The target is a MafI family immunity protein from Mycobacteriaceae.

Target sequence: MSSSELSDVAWDLVEHCRAALSIPELNTAFVRLGVGDYSEAMVVALKSLTRSAGPPLTDQLLARLTSVEQTYHVEREFSELLAAAPRSG

Starting minibinder sequence: PSEEDRRKLREIRAGLIELLDNIDSMDSEGIERLKELQRELEGVDVKDPQIRSKIAFFRDILEEPEPPLLQLAEGLIALMMGAVKKELESN

Modelled complex:
């Protein structure tokens, strides 16, 4: 089953964080996206933002991530990381 | 979506599965095969713009000047298989 909004948000988040991800992290995120483990892919990406001071979340991406959190079952770690993620303001 | 395009997608999927089955022995020949499969995928008349965007992203990654493609091969294969699966399901 395709979840178009969840898939699209997860993909866009990984792309946003791409430069902040190490090569092993990027490979992991790509595998998770490819097999449909979108929550896990997003967790990998969000960790990179807090660790490496990567590009802050835009208002639009933050709103989409918040909507996904409220609509889908996501991991607790995702919610904690989203709350802590840097914003561009 | 034509029957010819569906046949191409199934052949691409089979090629990706073969690469994944041999991922532990992936080498430069395997990377060249992956690039060939991506080019074949670009030749399919994909109607979904989201999938078409993902195919362009694969090309961009594979053409980067210093990508560690051996370290990213498994992830790229998985992403390409996901895109092929979605397009086949829409057909």
């Amino acid at each position: 089953m395709s979840s178009s909004e969840l898939s699209d948000v997860a993909w866009d988040l990984v792309e946003h964080c791409r430069a902040a991800l190490s090569i092993p992290e990027l490979n992991t995120a790509f595998v998770r996206l490819g097999v449909g483990d979108y929550s896990e892919a997003m967790v990998v990406a969000l960790k990179s933002l807090t660790r490496s001071a990567g590009p802050p979340l835009t208002d639009q991406l933050l709103a989409r991530l918040t909507s996904v959190e409220q609509t889908y079952h996501v991991e607790r770690e995702f919610s904690e990381l989203l709350a802590a993620a840097p914003r561009s303001g | 979506p034509s029957e010819e395009d569906r046949r191409k997608l199934r052949e691409i999927r089979a090629g990706l599965i073969e690469l994944l089955d041999n991922i532990d022995s992936m080498d430069s020949e395997g990377i060249e095969r992956l690039k060939e499969l991506q080019r074949e995928l670009e030749g399919v008349d994909v109607k979904d713009p989201q999938i078409r965007s993902k195919i362009a992203f694969f090309r961009d990654i594979l053409e980067e000047p210093e990508p560690p493609l051996l370290q990213l091969a498994e992830g790229l294969i998985a992403l390409m298989m996901g895109a092929v699966k979605k397009e086949l399901e829409s057909n």

Every structure described here, and every gain, loss or lack of change, is a computed estimate rather than a measurement.

## Trial 1: L79M

The starting design is the first parent. Its L79, on helix 4, rests against target W11, F30 and L33. With L79M, predicted binding is essentially unchanged, and the parent stays. Methionine keeps the contacts with target W11 and F30 but loses L33, which suggests that reaching L33 is not essential.

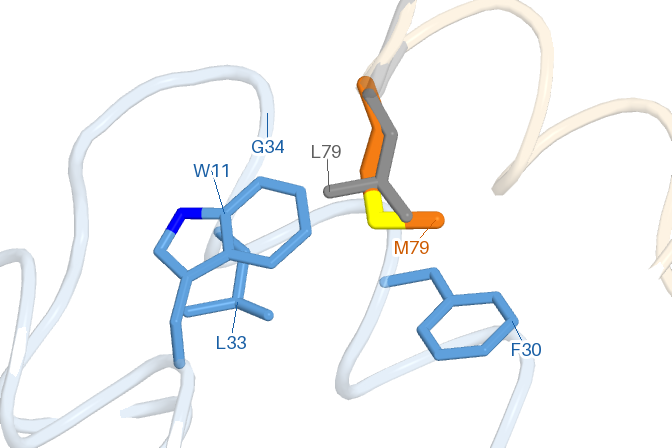
L79M beside target W11, F30 and L33, with the old side chain in gray, the new one in orange and target residues in blue. Each close-up shows one of several predicted models, with close polar atoms joined by dashes; the text follows the consensus of the predictions, so the two can differ.

## Trial 2: E74F+G82Y

On binder helix 4, E74 lies against target V31 and G82 grazes target G34. Making both aromatic causes predicted affinity to fall sharply. F74 still meets V31, Y82 reaches target W11 and G34, and binder L72 gains target F30. These added contacts do not explain the loss, and neither mutation is kept.

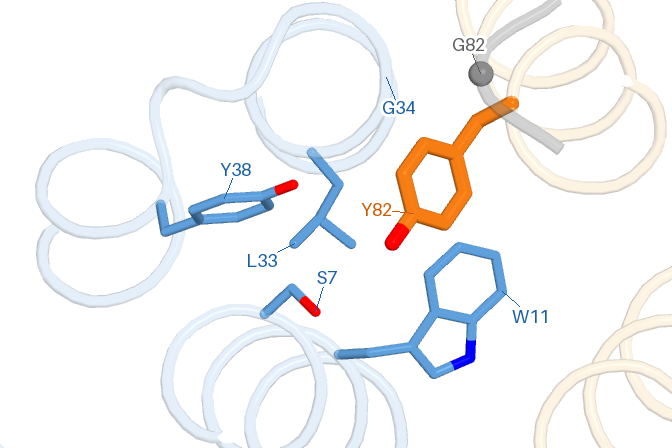
G82Y with target S7, W11, G34 and Y38.

## Trial 3: G75F+K86Y

Binder G75 makes a backbone hydrogen bond to target N27, while K86, further along helix 4, only brushes target S7 and Y38. The double mutant ranks far worse than the parent and cannot be placed reliably on the target. Glycine may allow a close approach that a phenyl ring blocks, though K86Y could also contribute.

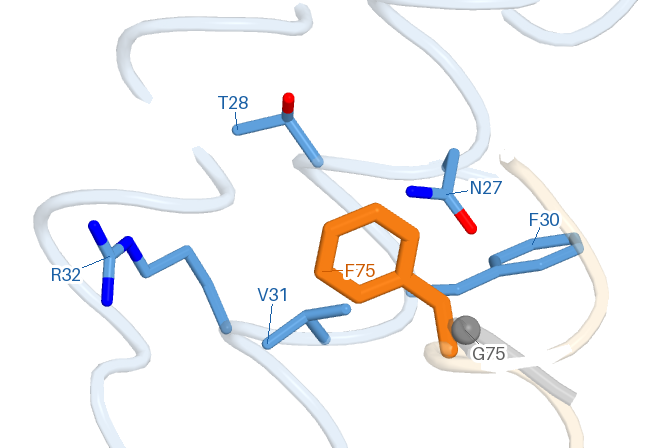
G75F laid onto the parent's pose, near target N27, F30 and V31.

## Trial 4: K54M+G75V

This trial replaces binder K54, which contacts target W11 from helix 3, and G75, the backbone partner of target N27. Predicted binding is far weaker, and no dependable model of the complex emerges. Even valine may be too large at position 75, but its effect cannot be separated from the loss of the lysine.

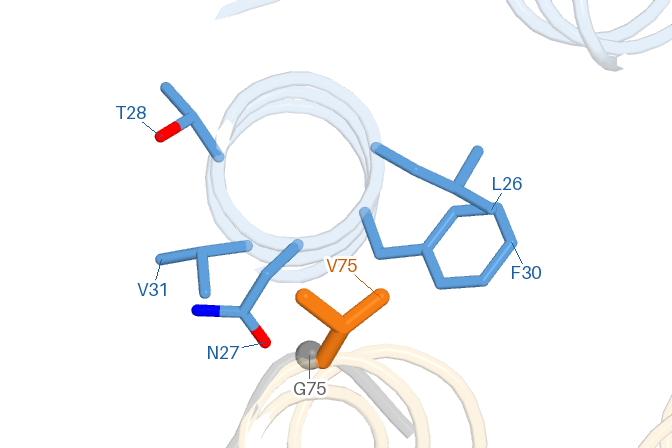
G75V superimposed on the parent's pose, with target N27, F30 and V31.

## Trial 5: L76F

Binder L76, on helix 4, sits against target F30. Exchanging it for phenylalanine leaves computed binding about level, so leucine is retained. The new ring makes only glancing contact with F30, and its extra bulk appears to add nothing useful.

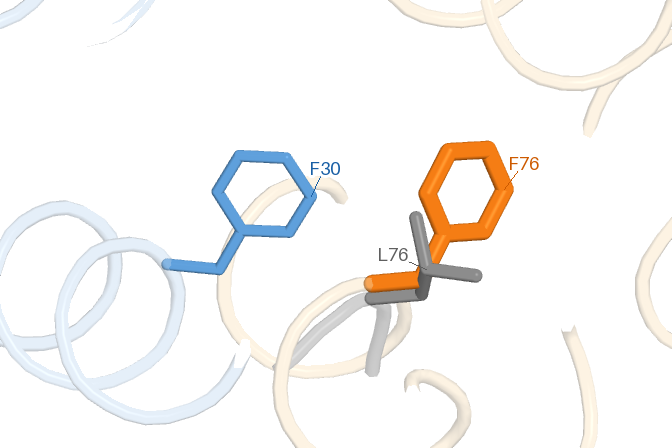
L76F next to target F30.

## Trial 6: K54M+L72T

In the parent, K54 touches target W11, and L72 on helix 4 nestles among target I23, L26 and N27. The variant is expected to be a much weaker binder. Its position on the target is uncertain. A short, polar threonine probably covers the leucine's largely nonpolar patch poorly, although K54M may share the blame.

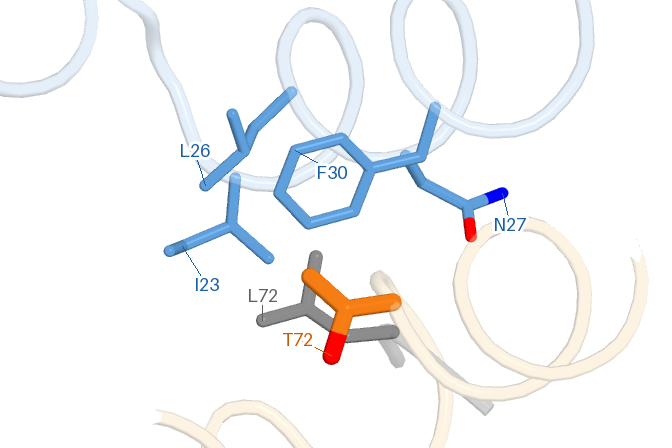
L72T overlaid on the parent's pose, among target I23, L26 and N27.

## Trial 7: E74R+G75Y

Two neighbors on binder helix 4 change together: E74, which contacts target V31, and G75, which hydrogen bonds to target N27. Computed binding goes down steeply, leaving no trustworthy bound arrangement. Crowding at position 75 is again a plausible cause, with the charge reversal at 74 a possible second one.

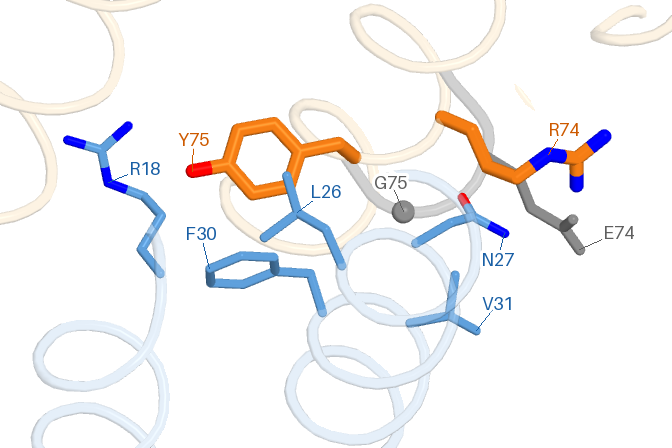
E74R+G75Y with target N27, F30 and V31.

## Trial 8: I61V+L79Y

Binder I61, on helix 3, just reaches target R18, and L79 contacts target W11, F30 and L33. This pair of mutations ranks worse than the parent. V61 now meets target R18 and F30, while Y79 keeps the leucine's partners and adds a hydrogen bond to target E15. However, binder F57 loses target W11. The bulky tyrosine may disturb the fit around that tryptophan, at a cost the new bond does not repay.

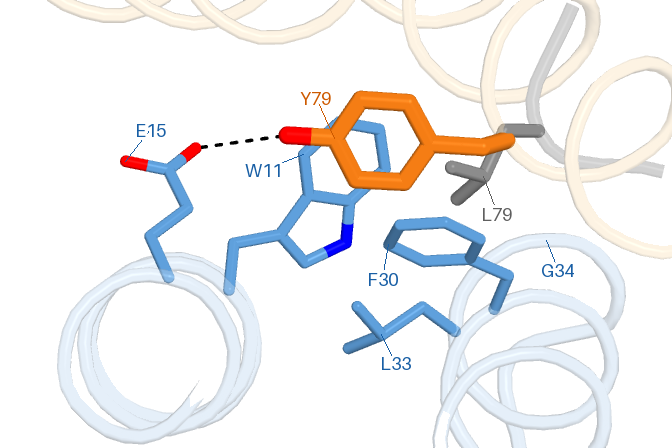
L79Y amid target W11, E15, F30 and L33.

## Trial 9: F57Q+L72R

F57 on binder helix 3 spans target W11, R18 and F30, and binder L72 covers target I23, L26 and N27. When both become polar, predicted affinity falls far below the parent's. The complex cannot be modelled with confidence. Stripping out two hydrophobic anchors is the likely cause, though the share of each is unknown.

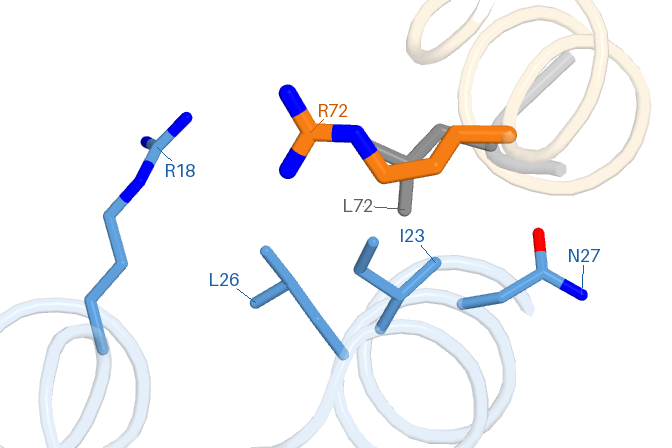
L72R near target I23, L26 and N27.

## Trial 10: P68I+L79A

Early in binder helix 4, P68 leans on target I23, while L79 lies against target W11, F30 and L33. Predicted binding is stronger with P68I+L79A, and this variant becomes the parent. I68 keeps the I23 contact, and A79 retains only W11. Isoleucine may offer I23 a better nonpolar surface, or alanine may let the helix settle closer. Neither mutation is tested alone.

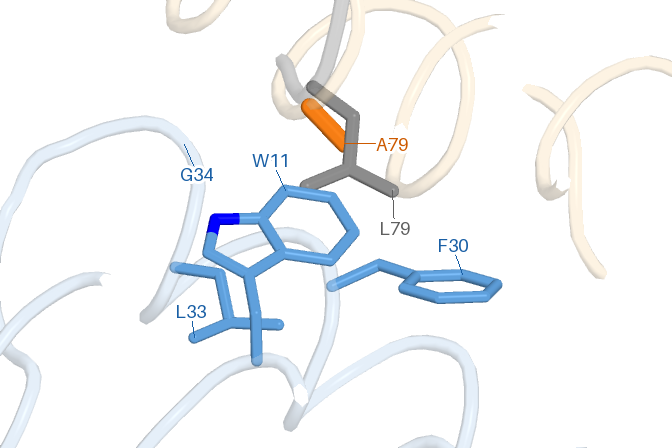
L79A facing target W11, F30 and L33.

## Trial 11: D60E

Binder D60, on helix 3, makes marginal contact with target R18. Lengthening it to glutamate gives a variant that ranks about the same, so the parent stands. E60 finds no lasting partner on the target, although binder A79 picks up target F30. The position seems peripheral, with either acid acceptable.

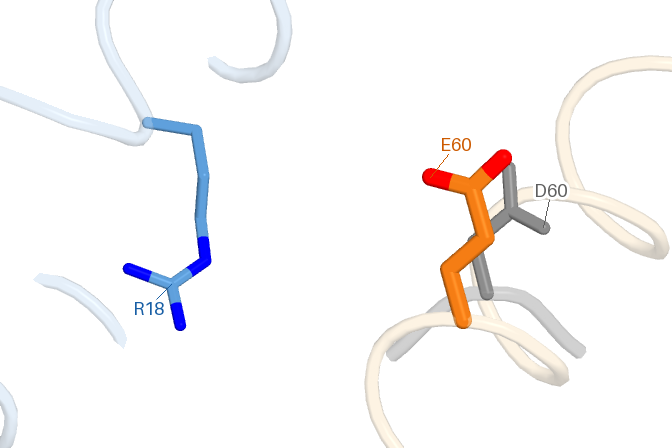
D60E and target R18.

## Trial 12: K54V+G75W

Valine replaces binder K54, which touches target W11, and tryptophan replaces G75 at the hydrogen bond to target N27. The result ranks far worse, with no credible placement on the target. Like the other substitutions at 75, this points to a lack of room, but each of them comes with a second mutation.

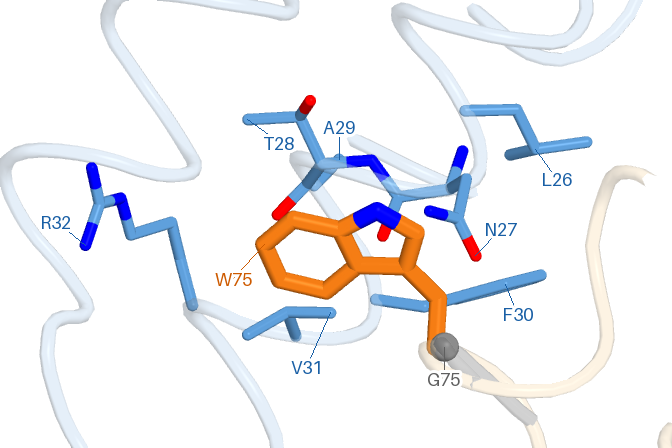
G75W laid onto the parent's pose, with target N27, T28, F30 and V31.

## Trial 13: I68V

The parent's I68 contacts target I23. Trimming it to valine makes no appreciable difference to predicted affinity, and isoleucine stays. V68 still meets I23, so either branched side chain seems adequate. Further along the helix, binder K86 loses a hydrogen bond that it makes to target S7 in the parent.

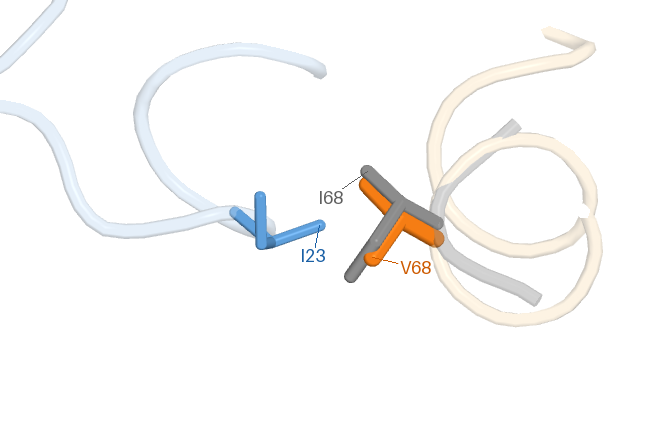
I68V beside target I23.

## Trial 14: A78M+K86E

On binder helix 4, A78 skims target F30, V31 and G34, and K86 hydrogen bonds to target S7. Computed binding goes up, and both mutations are carried forward. M78 settles against V31, binder A79 gains target F30, and E86 lightly touches target S7, W11 and Y38. Methionine plausibly fills space that alanine leaves open, but the gain could also come from the glutamate.

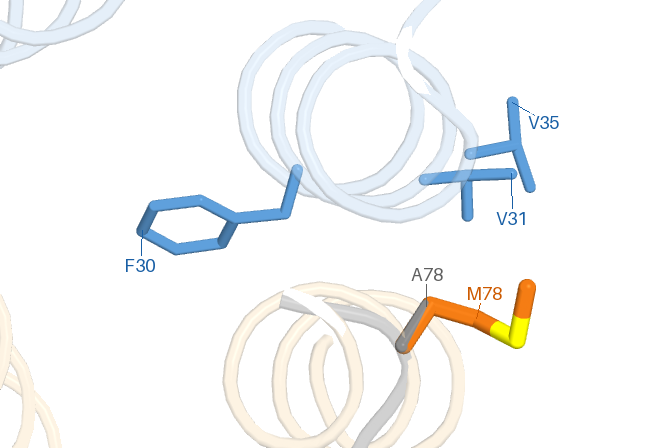
A78M with target F30, V31 and V35.

## Trial 15: F58V

Binder F58, on helix 3, lies against target W11. With valine in its place, the design is expected to be a stronger binder and becomes the parent. V58 keeps the W11 contact, binder K54 now touches target D8 and forms a salt bridge with it, and binder F57 gains target V14. The smaller side chain probably lets helix 3 fit more snugly, bringing its neighbors within reach of new partners.

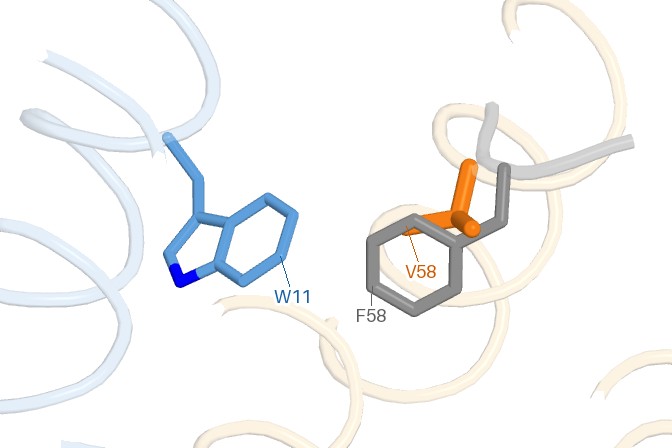
F58V next to target W11.

## Trial 16: L72R+E74L

Binder L72 sits among target I23, L26 and N27, and E74 rests on target V31. After L72R+E74L, predicted binding is far weaker, and the parent is kept. No reliable complex is obtained. As in the other trials at position 72, a polar group on a largely nonpolar patch is the likely problem, though E74L may play a part.

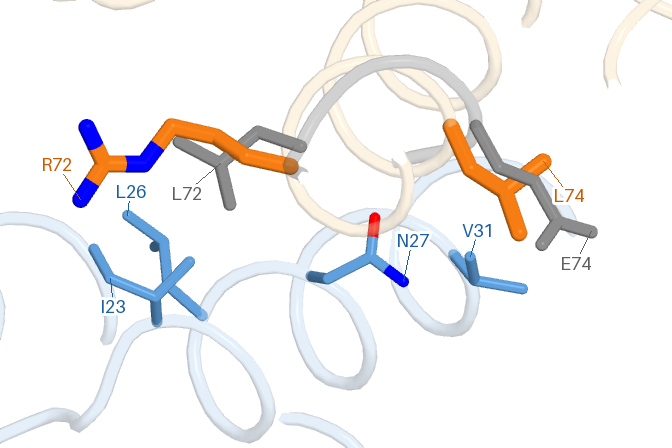
L72R+E74L superimposed on the parent's pose, with target I23, L26, N27 and V31.

## What the predictions favor

The best design comes from trial 15. It carries F58V+P68I+A78M+L79A+K86E and ranks far better than the start.

Final sequence: PSEEDRRKLREIRAGLIELLDNIDSMDSEGIERLKELQRELEGVDVKDPQIRSKIAFVRDILEEPEPILLQLAEGLIMAMMGAVKEELESN

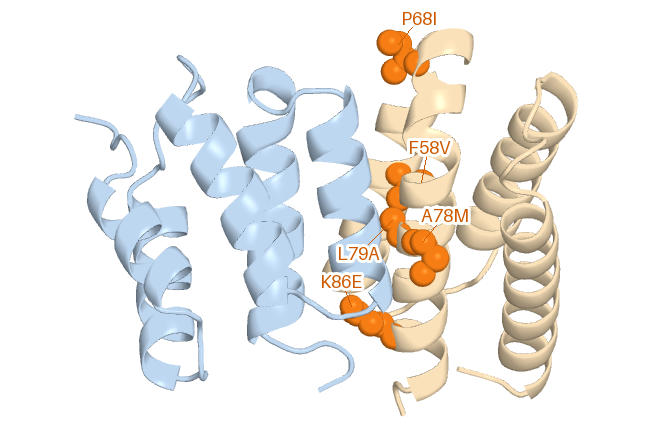
The whole final complex, with the target in pale blue, the binder in pale orange and side chains that differ from the start as orange spheres.

The predictions favor a mostly nonpolar face on binder helices 3 and 4, set against the target's helices. In the confidently modelled final complex, target W11 and F30 form the center. Binder F57 spans both with its aromatic ring, supported by aliphatic I61 and L76 at F30. Compact residues suit the positions nearby: valine outranks phenylalanine at 58, and alanine at 79 belongs to a favorable pair.

Along helix 4, the preferred pattern is a branched nonpolar residue at 68 for target I23, leucine at 72 for target I23, L26 and N27, glycine at 75 for the backbone bond to N27, and methionine at 78 over target V31 and G34. Polar residues finish the edge. In the final model, binder K54 forms a salt bridge with target D8, and binder E86 hydrogen bonds to target S7 and Y38.

The predictions argue against replacing binder G75, making 57 or 72 polar, and adding aromatic bulk at 74, 79 or 82, although each of these warnings rests on paired mutations. They appear to reward a close fit around target W11 and F30 more than larger side chains that simply touch more of the target.